# Designing a minibinder against a DUF1652 domain-containing protein

The binder covers a mostly helical surface of this DUF1652 domain-containing protein, where hydrophobic side chains lie between charged ones and run into a loop.

Target sequence: MISIIELNRIMAVGFLPLSCDCSLNSDGSLRISVFEPASGRVDLLLTRVSPQGLDSIRSISNLIGELRTEIKAGRRGFAAVG

Starting binder, 79 residues: MLRKIARELKELKRLYKQIPDPKIKRKARSYLSFLIEMYRKLVANAGHPSKEQSDGEEVALNLIRIIADYFRAAIAASQ

Backbone model:
Amino acid sequence: MISIIELNRIMAVGFLPLSCDCSLNSDGSLRISVFEPASGRVDLLLTRVSPQGLDSIRSISNLIGELRTEIKAGRRGFAAVG
Amino acid sequence: MLRKIARELKELKRLYKQIPDPKIKRKARSYLSFLIEMYRKLVANAGHPSKEQSDGEEVALNLIRIIADYFRAAIAASQ
């Protein structure tokens, strides 16, 4: 299993130029916050992500790609949803 | 492909030197150091081909490209 420290290092790079904070909840799930560091604007917040299946560098990379796509859709606004 | 990663890291080091903002450059240094660390681990395990080694190489290359785009944007912002 990749440590929370290593996960954070990978996640921090994966969302550049945005910042990413990935922390462990008391129940063992993950809290993932992707935000613009100058303003504090939160572009994505996942409060309880299962750590199951995040045990390899491939799976972490896949998650980053999925979340970057979701952020892009959200930053283009509700038009991408609509 | 370790040779491709090495070439991309050389380019990343070149871009790093061009970053003018010292606050951004400090963060950029930590990202560069992390990638060099990843590369060294991949080289150390190159004699033991595996799916994990192959995946690690592909992910490293993707992260280098993300960081390179970040470095290029940091350079462009100073112009």

All structures and binding effects described here are predicted by computer, not measured in a laboratory. Each trial mutates the baseline, the best binder so far, and is compared with it.

## Glu37Ile/Tyr70Phe

Binder Glu37, in helix 2, forms a salt bridge with target Arg9, and Tyr70, in helix 3, rests on target Leu16 and Pro17. Would Glu37Ile/Tyr70Phe be worth keeping?

Result: No, predicted binding declines. Ile37 loses the bridge, Phe70 retains only target Leu16, and binder Phe34 slips off target Val13. Any of these losses could contribute.

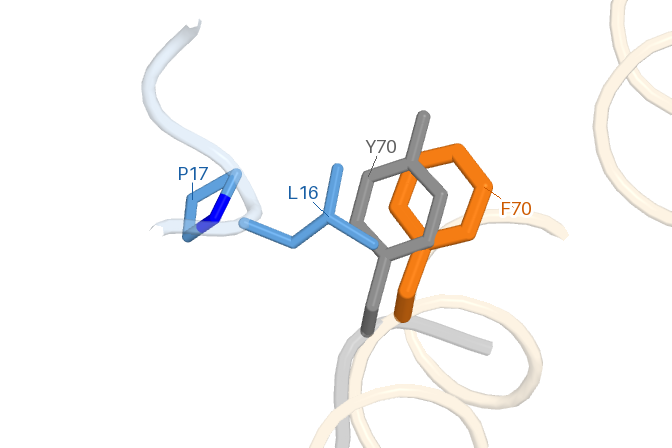
Tyr70Phe beside target Leu16 and Pro17, with the old side chain gray, the new one orange and target residues blue. In every panel, a dashed line is a polar contact in that particular model; the text follows the consensus of the predictions, so the two can differ.

## Asp55Tyr/Tyr70Val

Binder Asp55, in helix 3, lies against target Arg58 and pairs with its charge, while Tyr70 covers the target's loop. What would you anticipate from Asp55Tyr/Tyr70Val?

Result: A large predicted decline, with no reliable placement of the binder. Tyrosine lacks aspartate's charge, and valine may be too short to reach the loop.

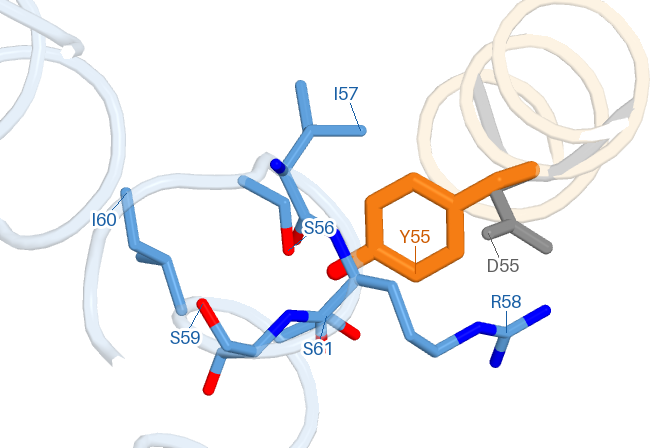
Asp55Tyr overlaid on the baseline pose, near target Ile57, Arg58 and Ser61.

## Glu58Gly/Tyr70Val

Binder Glu58, in helix 3, also bridges to target Arg58, and Tyr70 meets target Leu16 and Pro17. Is Glu58Gly/Tyr70Val predicted to strengthen or weaken binding?

Result: To weaken it greatly, leaving the pose uncertain. Glycine removes a charge and may loosen the helix, compounding the loss of the ring.

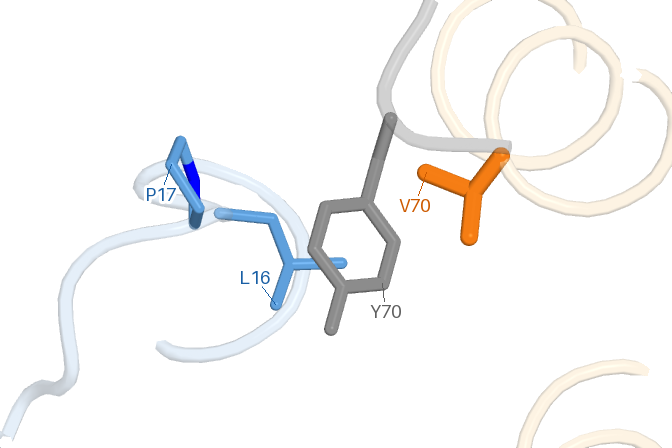
Tyr70Val with target Leu16 and Pro17.

## Glu37Arg/Leu63Ile

Binder Glu37 pairs with target Arg9, and Leu63, in helix 3, sits against target Val13. Does Glu37Arg/Leu63Ile leave affinity intact?

Result: No, predicted affinity drops sharply and no dependable pose emerges. Arg37 would likely repel target Arg9, though isoleucine's different branching may also matter.

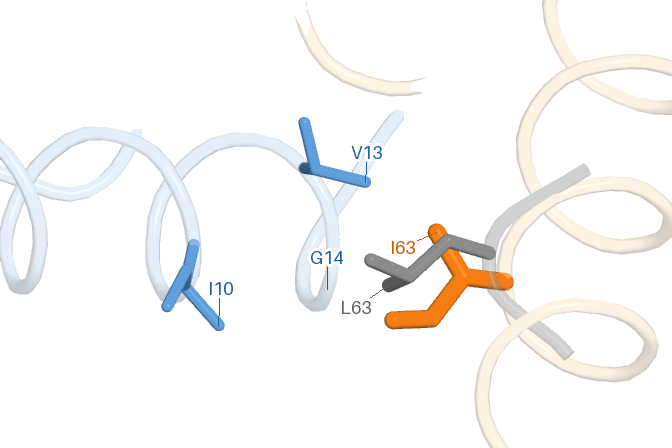
Leu63Ile with target Ile10, Val13 and Gly14.

## Asp55Tyr/Val59Ile

Binder Asp55 engages target Arg58, and Val59, a turn along, touches target Ile57 and Ser61. Which binds more strongly, Asp55Tyr/Val59Ile or the baseline?

Result: The baseline is predicted to, by far. The variant's position is unresolved, perhaps because a salt bridge is gone and both side chains are bulkier.

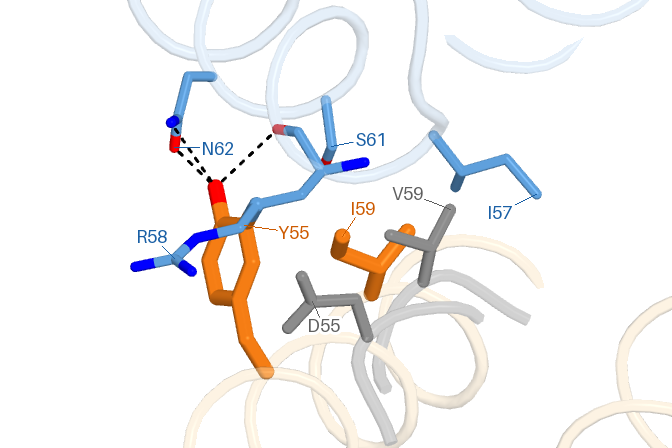
Val59Ile and Asp55Tyr with target Ile57, Arg58, Ser61 and Asn62.

## Asn62His/Leu63Tyr

In helix 3, binder Asn62 grazes target Ser61 and Leu63 contacts target Val13. Does Asn62His/Leu63Tyr gain or lose affinity?

Result: It loses predicted affinity. Tyr63 touches target Ile10 and Val13 and hydrogen-bonds to Ser61, and binder Ile66 reaches target Leu16. However, His62 makes no lasting contact and binder Val59 leaves target Ser61. The larger ring may shift the helix, so added contacts need not help.

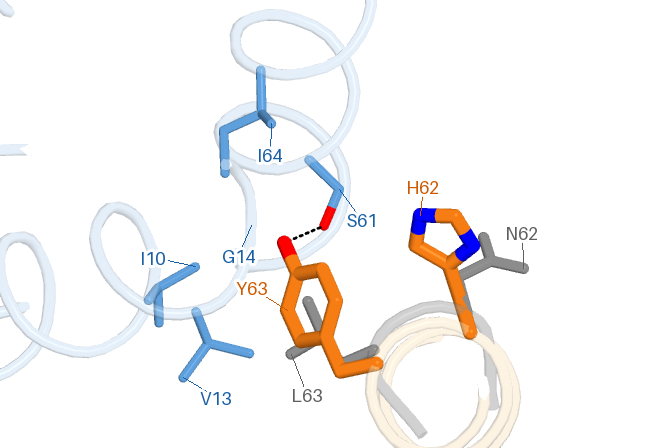
Leu63Tyr and Asn62His with target Ile10, Val13 and Ser61.

## Tyr16Phe/Met38Trp

Binder Tyr16, in helix 1, is outside the interface, and Met38, in helix 2, just brushes target Ile57. Would Tyr16Phe/Met38Trp be worth adopting?

Result: Yes, predicted binding improves greatly, and this becomes the baseline. Phe16 stays clear of the target, while Trp38 settles against target Ile57. Its broad ring plausibly buries hydrophobic surface that methionine leaves open.

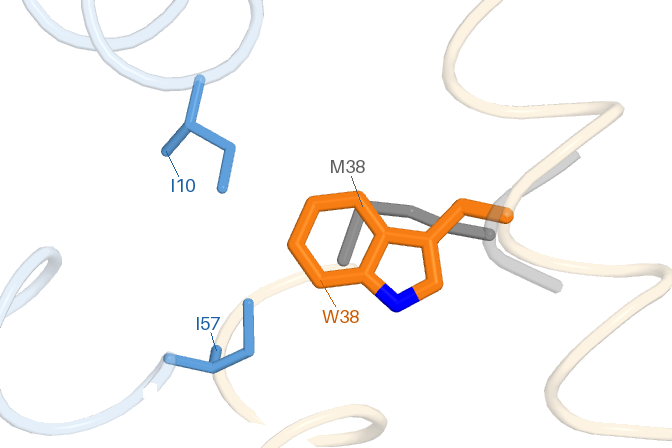
Met38Trp with target Ile10 and Ile57.

## Ile24Thr/Trp38Met

Binder Ile24, in helix 2, has no regular target partner, while Trp38 leans on target Ile57. What would you expect from Ile24Thr/Trp38Met?

Result: A steep predicted decline. Thr24 remains off the interface, and Met38 again only skims target Ile57. With Phe16 still present, this points to tryptophan as the source of the earlier gain, although Thr24 could share in the loss.

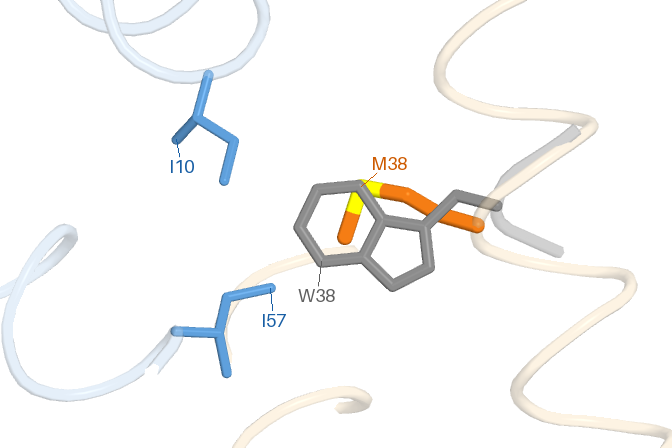
Trp38Met with target Ile10 and Ile57.

## Phe34Gln/Glu58Ala

Binder Phe34, in helix 2, nestles among target Arg9, Ile10 and Val13, and Glu58 pairs with target Arg58. Is Phe34Gln/Glu58Ala predicted to strengthen or weaken binding?

Result: To weaken it severely, with no trustworthy pose. Polar glutamine probably suits the hydrophobic patch poorly, and alanine cannot form a salt bridge.

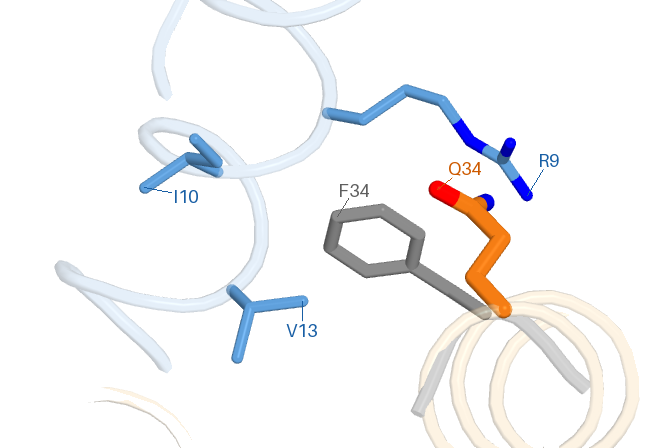
Phe34Gln overlaid on the baseline pose, with target Arg9, Ile10 and Val13.

## Asp55Phe/Ile66Tyr

Binder Asp55 bridges to target Arg58, while Ile66, in helix 3, now lightly touches target Val13, Gly14 and Leu16. Does affinity survive Asp55Phe/Ile66Tyr?

Result: No, predicted affinity falls steeply and the arrangement is unclear. Phenylalanine gives up the charge pairing, and tyrosine may crowd the target.

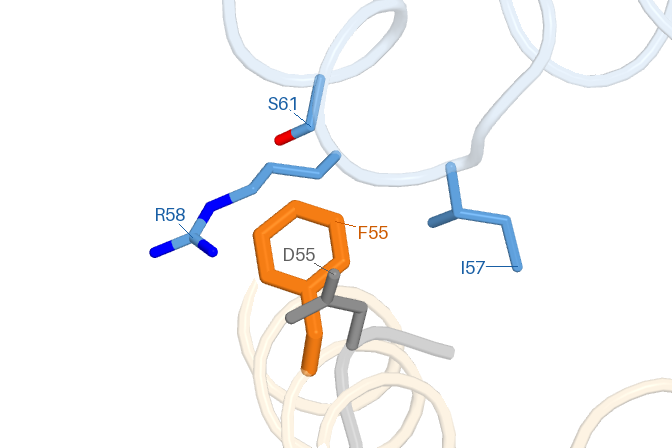
Asp55Phe with target Ile57, Arg58 and Ser61.

## Gly47Ala/Ile64Val

Neither binder Gly47, in a loop, nor Ile64, in helix 3, holds a target contact. Which binds more strongly, Gly47Ala/Ile64Val or the baseline?

Result: Neither; they look equivalent in the prediction, and the baseline stays. Both modest changes remain outside the interface, which probably explains the tolerance.

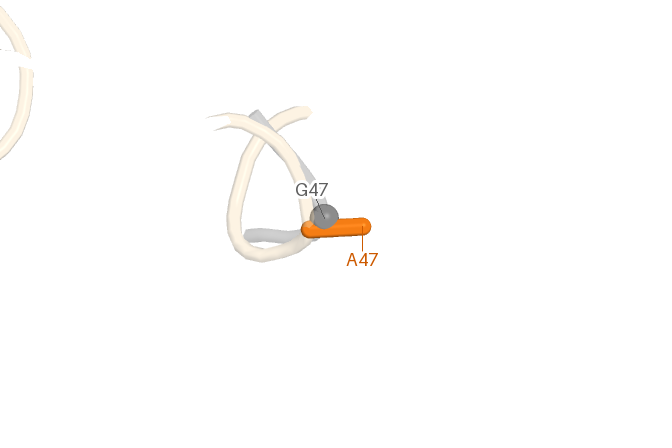
Gly47Ala, with no target residue near enough to draw.

## Glu37Asp/Asp55Tyr

Binder Glu37 and Asp55 pair with target Arg9 and Arg58, respectively. Does Glu37Asp/Asp55Tyr gain or lose affinity?

Result: It loses much of its predicted affinity, and the binder cannot be placed reliably. Asp37 keeps the charge but has less reach, while Tyr55 is neutral, so both bridges may suffer.

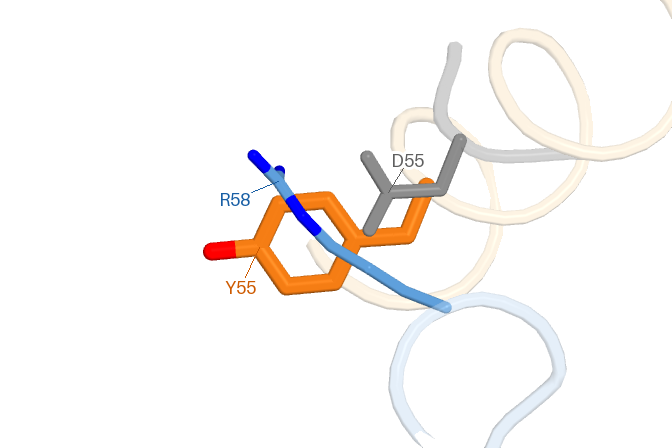
Asp55Tyr with target Arg58.

## Lys10Arg/Lys17Pro

Binder Lys10 and Lys17, in helix 1, make no consistent contact with the target. Would Lys10Arg/Lys17Pro be worth keeping?

Result: Not especially; predicted binding barely changes, so the baseline stands. Neither new residue engages the target. Proline can disrupt helices, but any such cost is not apparent here.

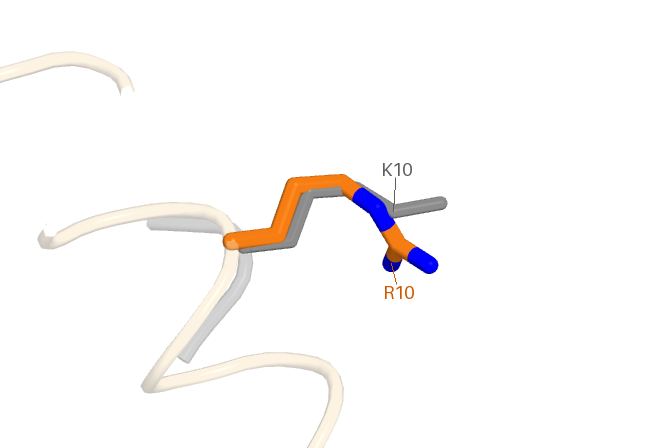
Lys10Arg, with no target residue close enough to show.

## Lys41Arg/Leu63Glu

Binder Lys41, in helix 2, glances off target Glu6, and Leu63 lies on target Val13. What would you anticipate from Lys41Arg/Leu63Glu?

Result: A large predicted decline, with the pose in doubt. Arginine preserves the positive charge, so the likelier cause is glutamate's charge against a hydrophobic surface.

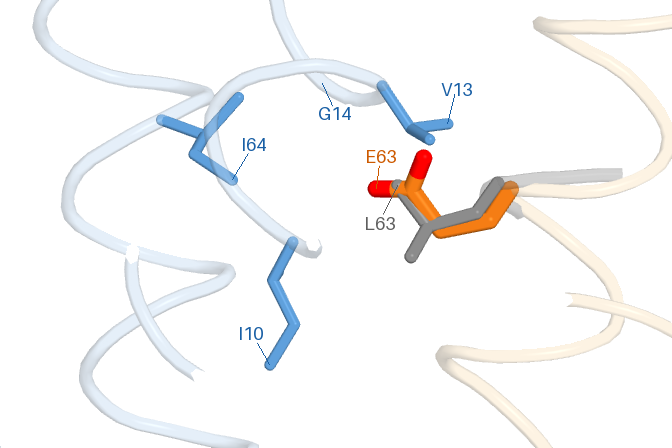
Leu63Glu overlaid on the baseline pose, with target Ile10, Val13, Gly14 and Ile64.

## Lys27Pro/Phe34Val

Binder Lys27, in helix 2, just reaches target Ser19, and Phe34 covers target Arg9, Ile10 and Val13. Is Lys27Pro/Phe34Val predicted to strengthen or weaken binding?

Result: To weaken it greatly, with no settled binding position. Valine may leave a gap where the ring sits, and proline may distort this interface helix.

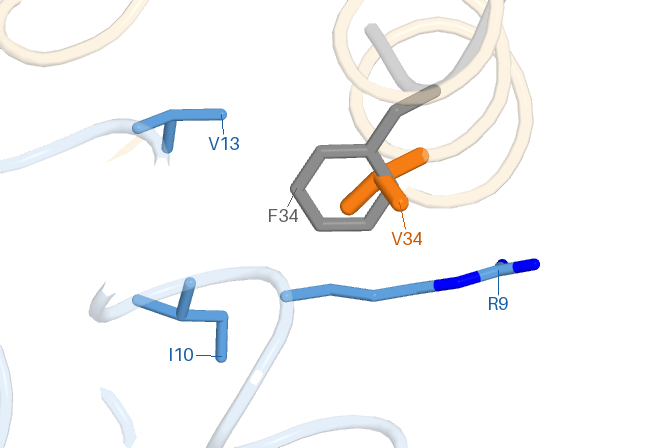
Phe34Val with target Arg9, Ile10 and Val13.

## Tyr31Glu/Tyr70Val

Binder Tyr31, in helix 2, rests on target Val13 and Leu16, and Tyr70 on target Leu16 and Pro17. Does Tyr31Glu/Tyr70Val leave affinity intact?

Result: No, predicted affinity plunges and the pose is unreliable. Removing both rings probably uncovers target Leu16 and brings a charge beside it.

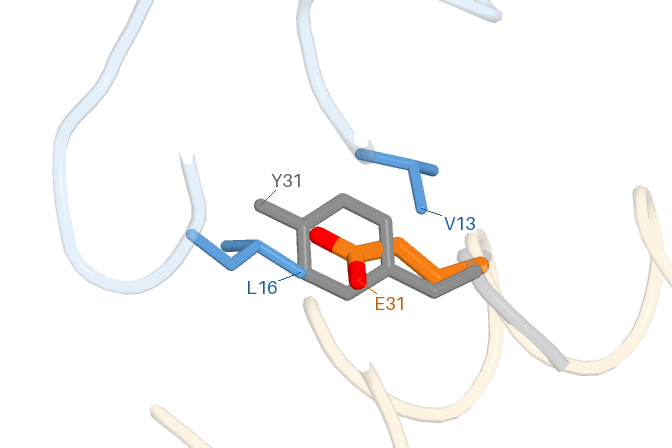
Tyr31Glu overlaid on the baseline pose, with target Val13 and Leu16.

## Phe34Glu/Tyr70Ile

Binder Phe34 sits on the target's helix at Arg9, Ile10 and Val13, and Tyr70 on its loop. Which binds more strongly, Phe34Glu/Tyr70Ile or the baseline?

Result: The baseline, by a wide predicted margin; the variant finds no convincing pose. Glutamate could pair with target Arg9, but neither replacement is likely to match a ring's hydrophobic coverage.

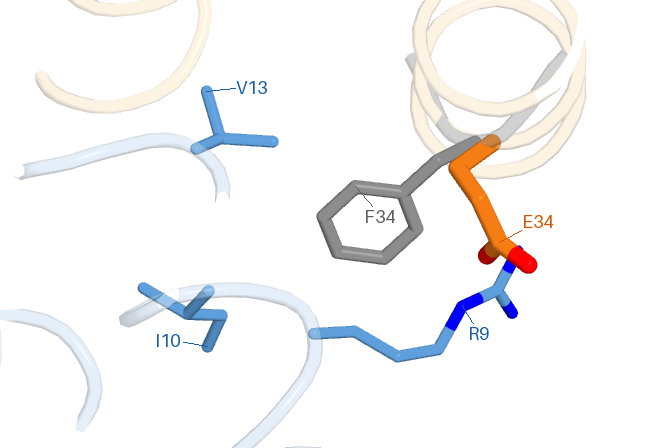
Phe34Glu with target Arg9, Ile10 and Val13.

## Tyr39Gly/Ile67Ala

Binder Tyr39, in helix 2, has no stable target contact, while Ile67, in helix 3, presses on target Val13. Does Tyr39Gly/Ile67Ala gain or lose affinity?

Result: It gains predicted affinity and becomes the baseline. Gly39 stays off the target, and Ala67 only brushes target Val13 and Leu16. These contacts do not explain the gain, and neither mutation can be credited alone.

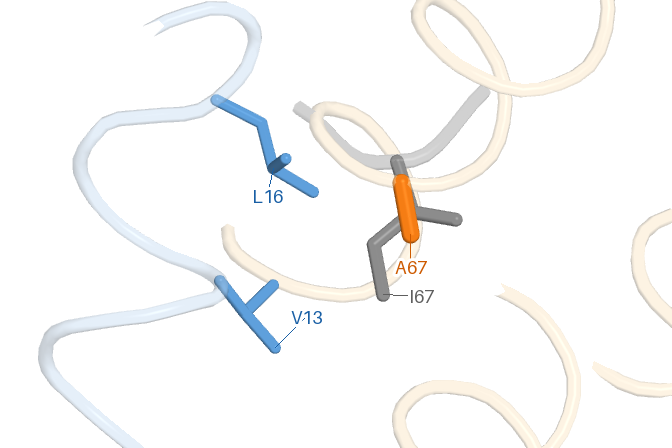
Ile67Ala with target Val13 and Leu16.

## The final design

The best design carries Tyr16Phe/Met38Trp/Tyr39Gly/Ile67Ala. It is predicted to bind far better than the start, with a confidently modelled interface.

Final sequence: MLRKIARELKELKRLFKQIPDPKIKRKARSYLSFLIEWGRKLVANAGHPSKEQSDGEEVALNLIRIAADYFRAAIAASQ

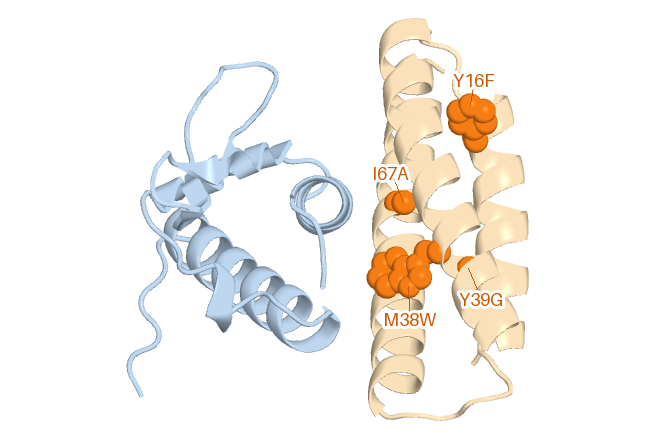
The final complex, with the target pale blue, the binder pale orange and side chains that differ from the start as orange spheres.

## What this target wants

The predictions favor hydrophobic coverage from binder helices 2 and 3. Aromatic rings do much of it: Tyr31 on target Val13 and Leu16, Phe34 on target Arg9 and Ile10, Trp38 on target Ile57, and Tyr70 on target Leu16 and Pro17. Smaller binder residues complete the surface, with Val59 on target Ile57 and Ser61, and Leu63 on target Val13. Alanine suffices at binder position 67, at least alongside Gly39.

They also favor complementary charges: binder Glu37 for target Arg9, and binder Asp55 and Glu58 for target Arg58. In the final model, binder Lys41 bridges to target Glu6, while binder Lys51 lies near the like-charged target Arg58, a possible liability left untested.

Because mutations come in pairs, individual effects remain inferences. Still, the predictions argue against replacing the interface rings with smaller or polar side chains, removing or reversing the acidic charges, or putting a charge or a bulky ring at binder position 63.